User: The target is a GNAT family acetyltransferase: MMSEIEYKEIHEFTKEDLQDLFLSVEWSSGHFPEKLQIAMRNFETVISAWDGDKLVGMICAMDDGIMTAYVHYLLVRPEYQDKGIGKELVLRVKEIYKDYLRIVVVGYDEEIGFYENCGFEKADDASPLFITDLWT
The starting nanobody, numbered sequentially along its chain: QVQLQESGGGLVQAGGSLRLSCAASGTTFSSNPWGWYRQAPGKQREWVAGISTGGSTNYADFVKGRFTISRDNAKNTVFLQMNSLKPEDTAVYYCNREITFAYTGTRPWGKGTQVTVSS

Folding the sequences together gives this model.
Amino acid sequence: MMSEIEYKEIHEFTKEDLQDLFLSVEWSSGHFPEKLQIAMRNFETVISAWDGDKLVGMICAMDDGIMTAYVHYLLVRPEYQDKGIGKELVLRVKEIYKDYLRIVVVGYDEEIGFYENCGFEKADDASPLFITDLWT
Amino acid sequence: QVQLQESGGGLVQAGGSLRLSCAASGTTFSSNPWGWYRQAPGKQREWVAGISTGGSTNYADFVKGRFTISRDNAKNTVFLQMNSLKPEDTAVYYCNREITFAYTGTRPWGKGTQVTVSS
Repeated sequence: MMSEIEYKEIHEFTKEDLQDLFLSVEWSSGHFPEKLQIAMRNFETVISAWDGDKLVGMICAMDDGIMTAYVHYLLVRPEYQDKGIGKELVLRVKEIYKDYLRIVVVGYDEEIGFYENCGFEKADDASPLFITDLWT
Repeated sequence: QVQLQESGGGLVQAGGSLRLSCAASGTTFSSNPWGWYRQAPGKQREWVAGISTGGSTNYADFVKGRFTISRDNAKNTVFLQMNSLKPEDTAVYYCNREITFAYTGTRPWGKGTQVTVSS
């Protein structure tokens, strides 16, 4: 039986909690938990979802303080997917950035419907471009 | 919609070599980084190696220079060359697209390919 999910705006996480969450979705950043700790301290917005003391999801955004926010990490532990946690994380970020000109995410094609249900619009004439010697 | 087909596993003596292949469809292969994972009986699936879109590679510590990941974009295929195999390398091996961006859904997995290393 699942307890009520608590949402927190904290930037300090244990390496173990971050690794456990990221590897639960097989996200390769989970192999660098020390780097993830640093990243969490440096993201302007980090919202985490908790089932008791278990980290079950999170969303992380960078921003310029006034105009643009970029969401990079958004993930939910598999056992907790399809329960509205991902949407709740996005809605909380939208509230934080309600006065910004734009919130940007790079989403995979198979998840465009999720983002559109959260209020994003696909950019038909724009593509993400990388310098790509990094894979995670 | 992403579909993955692993092959090349088998039974091999310790110290031997195997080359695994993974054919991918339902995604733009060349635009994604790719990785290999393995799962031994009773254990969680663990990452083994990754290769970026630009060809940069990274490896789990337990392979220690014994495994080499490579890709052929023309064939939509990622490979794992496994040398100096040890009994502890025995597992079902899986490939997958590495995720770089937000992903909230259930990731697809293939059936994997069994690698068995006898002592």

Reply: The structures and binding effects here are model predictions, so experiments might show something different.

User: With T to G at position 100 in CDR3, would the binder lose grip?

Reply: No, its predicted grip stays about the same, so the starting design remains the parent, the running best. T100 touches target T136 and hydrogen-bonds through its backbone to Y108. Glycine removes the side chain, but the variant's pose is too uncertain to interpret.

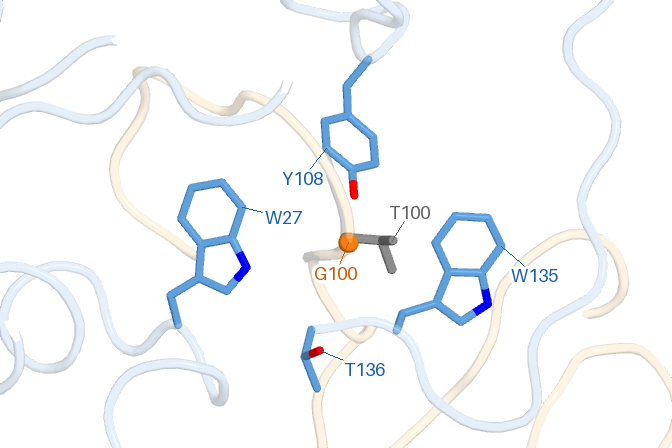
T to G at position 100 near target Y108 and T136, with the old side chain gray, the new orange and target residues blue. The close-ups each come from a single predicted structure, whose polar contacts are dashed; the text follows the consensus of the predictions, so the two can differ.

User: Tag Y to D at position 103 in CDR3: better, worse or tie.

Reply: Worse, as predicted, so it is dropped. Y103 lies against target Y108, E110 and E111 and pairs backbones with L74. Aspartate has no reliable pose, but those glutamates may repel it.

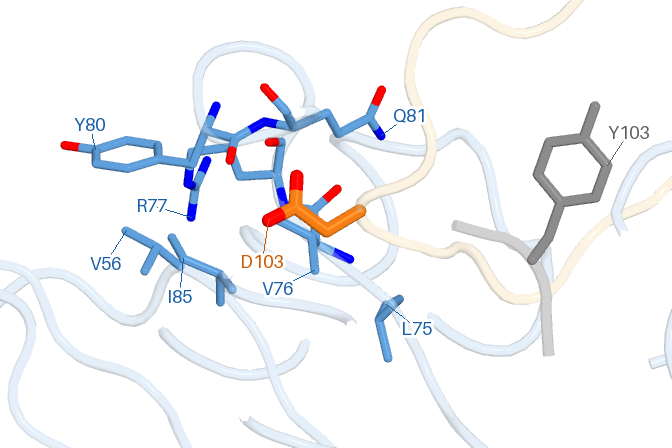
Y to D at position 103, overlaid on the parent's pose near target L75, V76 and Q81.

User: Is complex formation favoured or disfavoured by I to F at position 99 with T to Y at position 104, both in CDR3?

Reply: Neither; predicted formation is essentially unaffected, and the parent stays. I99 rests on target W27 and Y108, while T104 touches L74 and F114 and hydrogen-bonds to E111. Neither new ring can be placed confidently, leaving the tie unexplained.

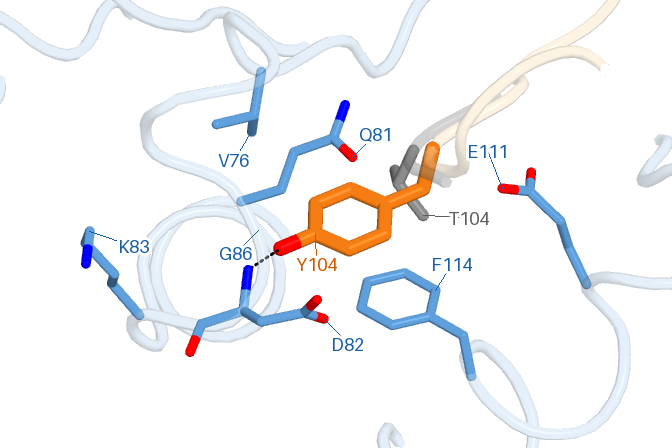
T to Y at position 104 near target Q81, E111 and F114.

User: How does T to M at position 100 look for binding?

Reply: Promising: predicted binding improves, and this becomes the parent. Methionine keeps threonine's contacts, reaches target F130 and adds a backbone hydrogen bond to H72. A longer, flexible, nonpolar side chain probably suits that aromatic neighbour.

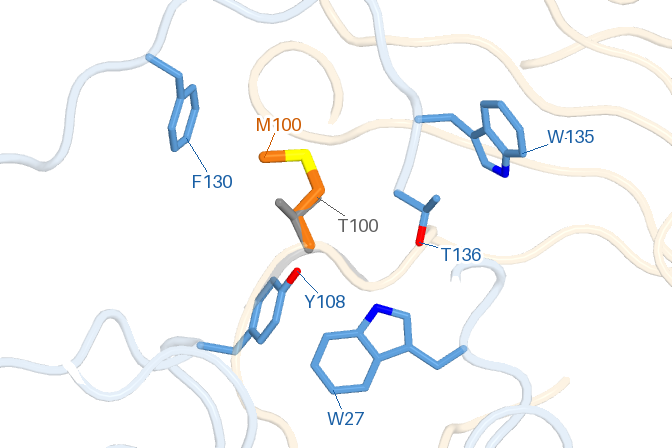
T to M at position 100 near target Y108, F130 and T136.

User: Is A to F at position 102 with Y to I at position 103, both in CDR3, harmful or helpful?

Reply: Very harmful, the predictions suggest, so both are dropped. In the parent, A102 touches target L74, and the two positions pair backbones with H72 and L74. The variant has no dependable pose. Crowding at 102 or losing the ring at 103 could be responsible.

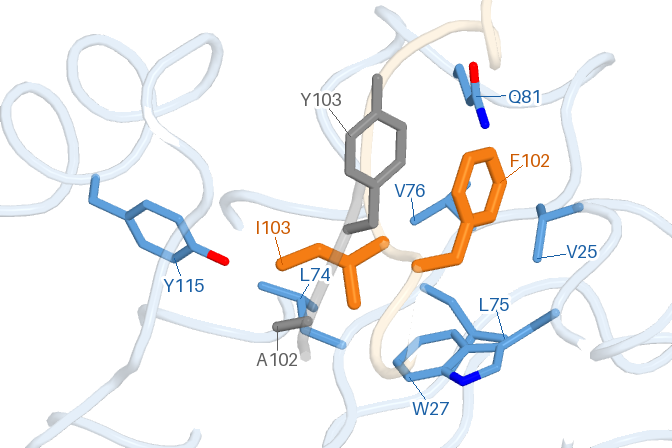
A to F at position 102 and Y to I at position 103, overlaid on the parent's pose near target W27 and L74.

User: Is N to H at position 58 in CDR2, with T to I at position 104, likely to make the binder stickier?

Reply: Yes, it is predicted to be stickier, and both carry forward. H58 keeps asparagine's contact with target W135 and adds L134. I104 gives up threonine's side-chain hydrogen bond to E111 but extends its packing from L74 and F114 to L75, V76, G86 and E111. Isoleucine plausibly suits this largely nonpolar pocket, though either substitution could supply the gain.

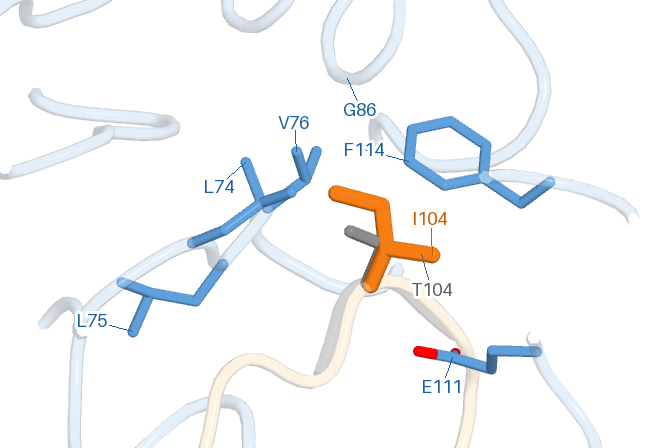
T to I at position 104 among target L74, L75, V76 and F114.

User: Would P to W at position 33 in CDR1 loosen the binder's grip?

Reply: No, the modelled grip holds about level, and the parent stays. Tryptophan keeps proline's contact with target W135 and adds T132, but binder A102 loses its backbone bond to H72, perhaps cancelling any benefit.

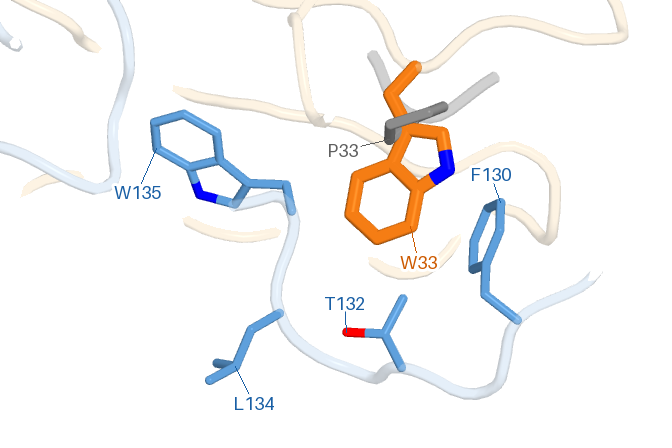
P to W at position 33 near target T132 and W135.

User: Better, worse or tie for M to I at position 100 with I to T at position 104?

Reply: A predicted tie, so neither is kept. I100 loses target F130 but touches L134 and T136. T104 trades the broader packing for its former hydrogen bond to E111. Their effects may offset, so isoleucine at 104 is not established as essential.

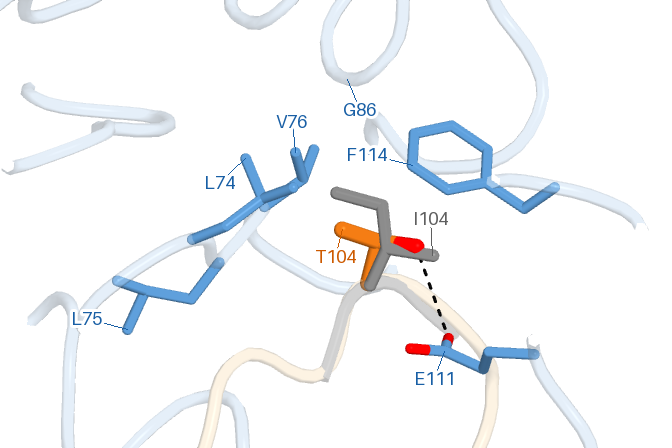
I to T at position 104 near target L74, E111 and F114.

User: Does G to P at position 50 in CDR2 favour or disfavour complex formation?

Reply: It is favoured in the model, making this the parent. Glycine only grazes target W135, whereas proline sits against it, probably filling a gap beside the aromatic ring. Binder W47 also gains contact with target S28, and binder S52 hydrogen-bonds to D133.

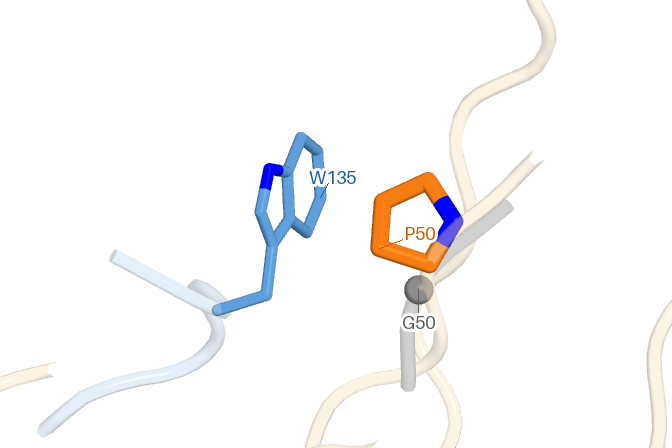
G to P at position 50 beside target W135.

User: How does G to I at position 54, also in CDR2, look?

Reply: Unremarkable, with predicted binding about unchanged; the parent stays. Isoleucine presses on target D133, which glycine hardly reaches, but binder S52 and S56 lose their hydrogen bonds to that side chain. A nonpolar group probably offers a carboxylate little.

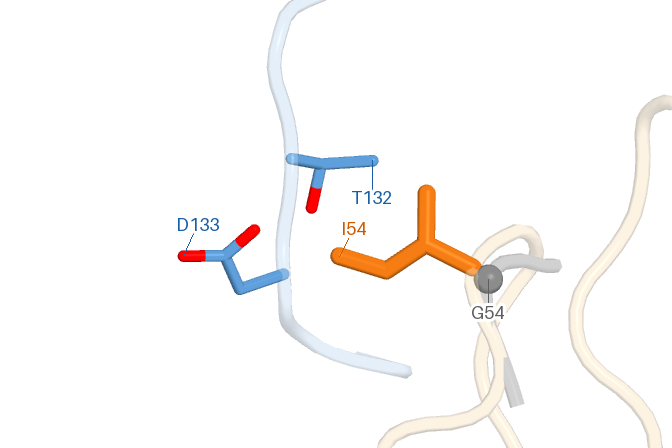
G to I at position 54 near target T132 and D133.

User: Is I to V at position 99 with A to L at position 102 harmful or helpful?

Reply: Strongly harmful in the prediction, so both are discarded. The shorter V99 keeps target W27 but loses Y108. L102 reaches beyond L74 to V71, V105 and Y115, switching its backbone pairing from H72 to V106, while binder Y103 loses its pairing with L74. The extra bulk may displace the loop, although neither substitution is isolated.

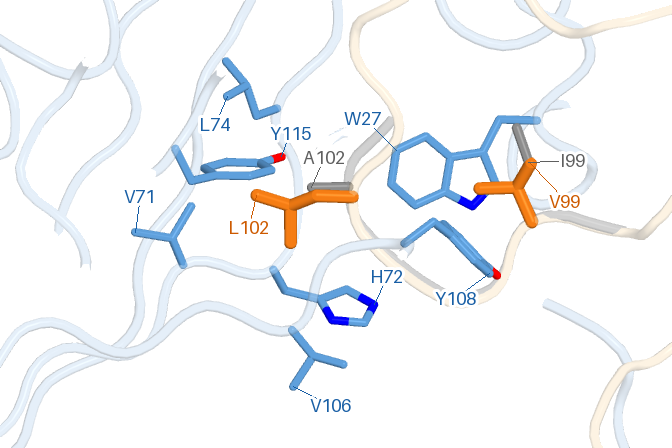
I to V at position 99 and A to L at position 102 near target W27, L74 and Y108.

User: On the current parent, is Y to D at position 103 likely to add stickiness?

Reply: No, it is predicted to be far less sticky and is dropped. Aspartate still contacts target L74 and Y108, but loses tyrosine's hydrogen bond to E110 and brings negative charge close to E111. Repulsion is a likely cause.

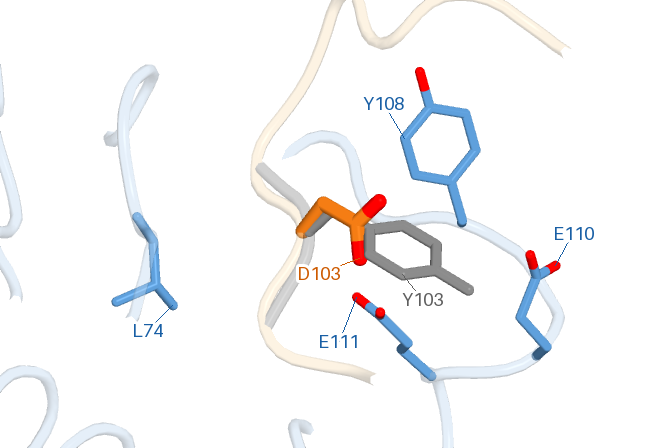
Y to D at position 103 near target Y108, E110 and E111.

User: With Y to R at position 103, would the binder lose grip?

Reply: No, the expected grip is about the same, and tyrosine stays. Arginine retains target L74 and Y108 and forms a salt bridge with E110, which may compensate for losing tyrosine's packing against the glutamates.

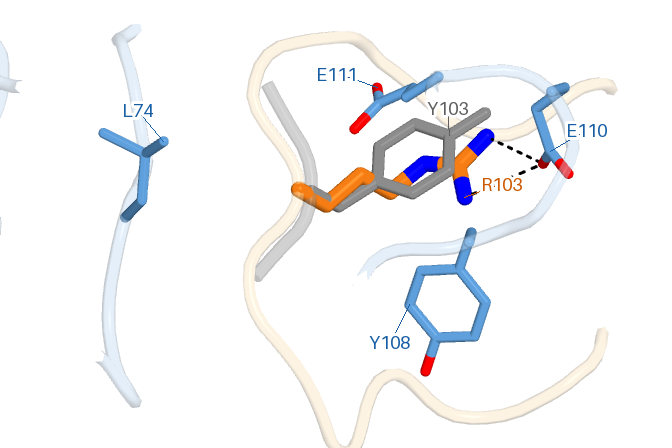
Y to R at position 103 near target Y108, E110 and E111.

User: Tag I to L at position 99 with T to Q at position 106, both in CDR3: better, worse or tie.

Reply: Better, by prediction, and both enter the parent. L99 preserves isoleucine's contacts with target W27 and Y108. The longer Q106 keeps threonine's hydrogen bonds to Q81 and adds one to the P78 backbone. Binder A102 gains W27, though backbone pairing with H72 and L74 disappears. Neither substitution can be credited alone.

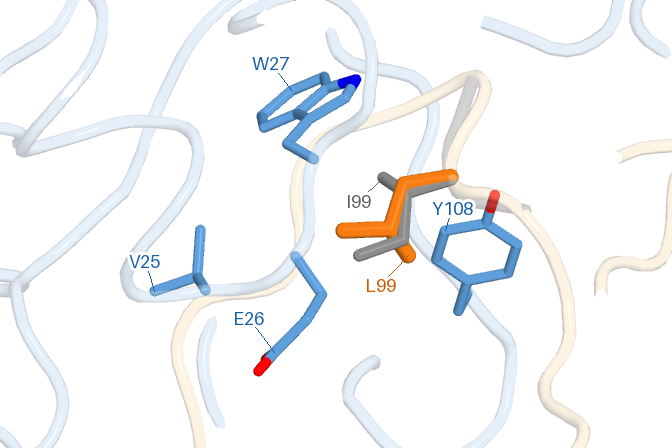
I to L at position 99 near target W27 and Y108.

User: Is complex formation favoured or disfavoured by Y to K at position 103?

Reply: Disfavoured in the model, so the parent stays. Lysine forms salt bridges with target E110 and E111 and restores backbone pairing with L74, but loses Y108, which tyrosine and arginine both touch. Opposite charge alone seems insufficient.

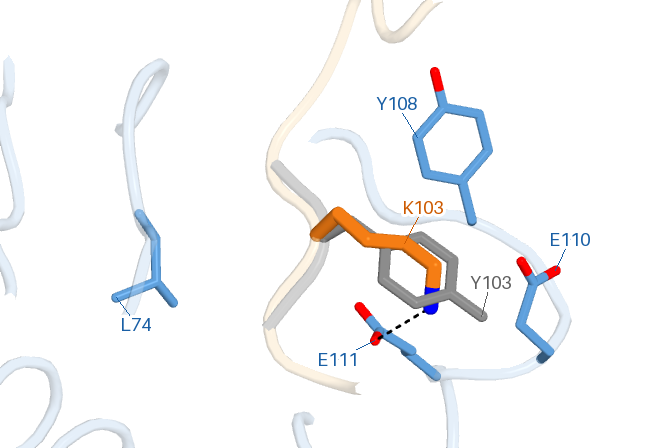
Y to K at position 103 near target Y108, E110 and E111.

User: Which design comes out best, and what does this target want?

Reply: The best design carries P50, H58, L99, M100, I104 and Q106: QVQLQESGGGLVQAGGSLRLSCAASGTTFSSNPWGWYRQAPGKQREWVAPISTGGSTHYADFVKGRFTISRDNAKNTVFLQMNSLKPEDTAVYYCNRELMFAYIGQRPWGKGTQVTVSS

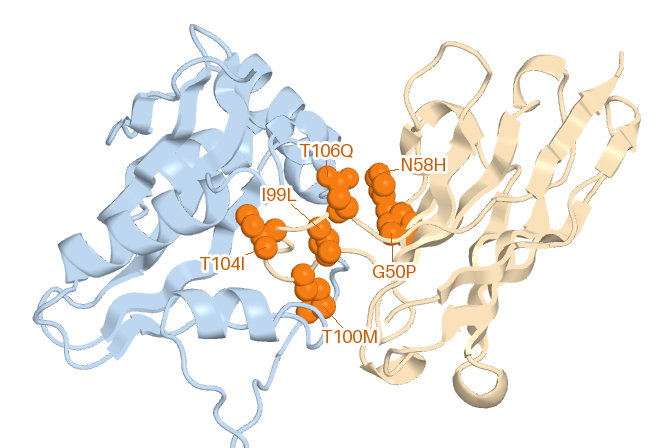
The final complex, with the target pale blue, the binder pale orange and side chains that differ from the start as orange spheres.

It is predicted to bind far better than the start, with moderate confidence in its interface.

The predictions favour surrounding target W135 with binder P33, W47, P50 and H58, while CDR3 carries much of the remaining interface. There they favour nonpolar side chains: leucine at 99 against target W27 and Y108, methionine at 100 and phenylalanine at 101 against F130, and possibly isoleucine at 104 beside L74 and F114. Position 103 suits tyrosine or arginine, which both touch target Y108 and bond with E110, and a polar glutamine at 106 fits beside Q81.

They argue against aspartate or lysine at 103 and, less certainly because it never changes alone, a bulky residue at 102. Extra bulk at 33 or 54 brings no predicted gain.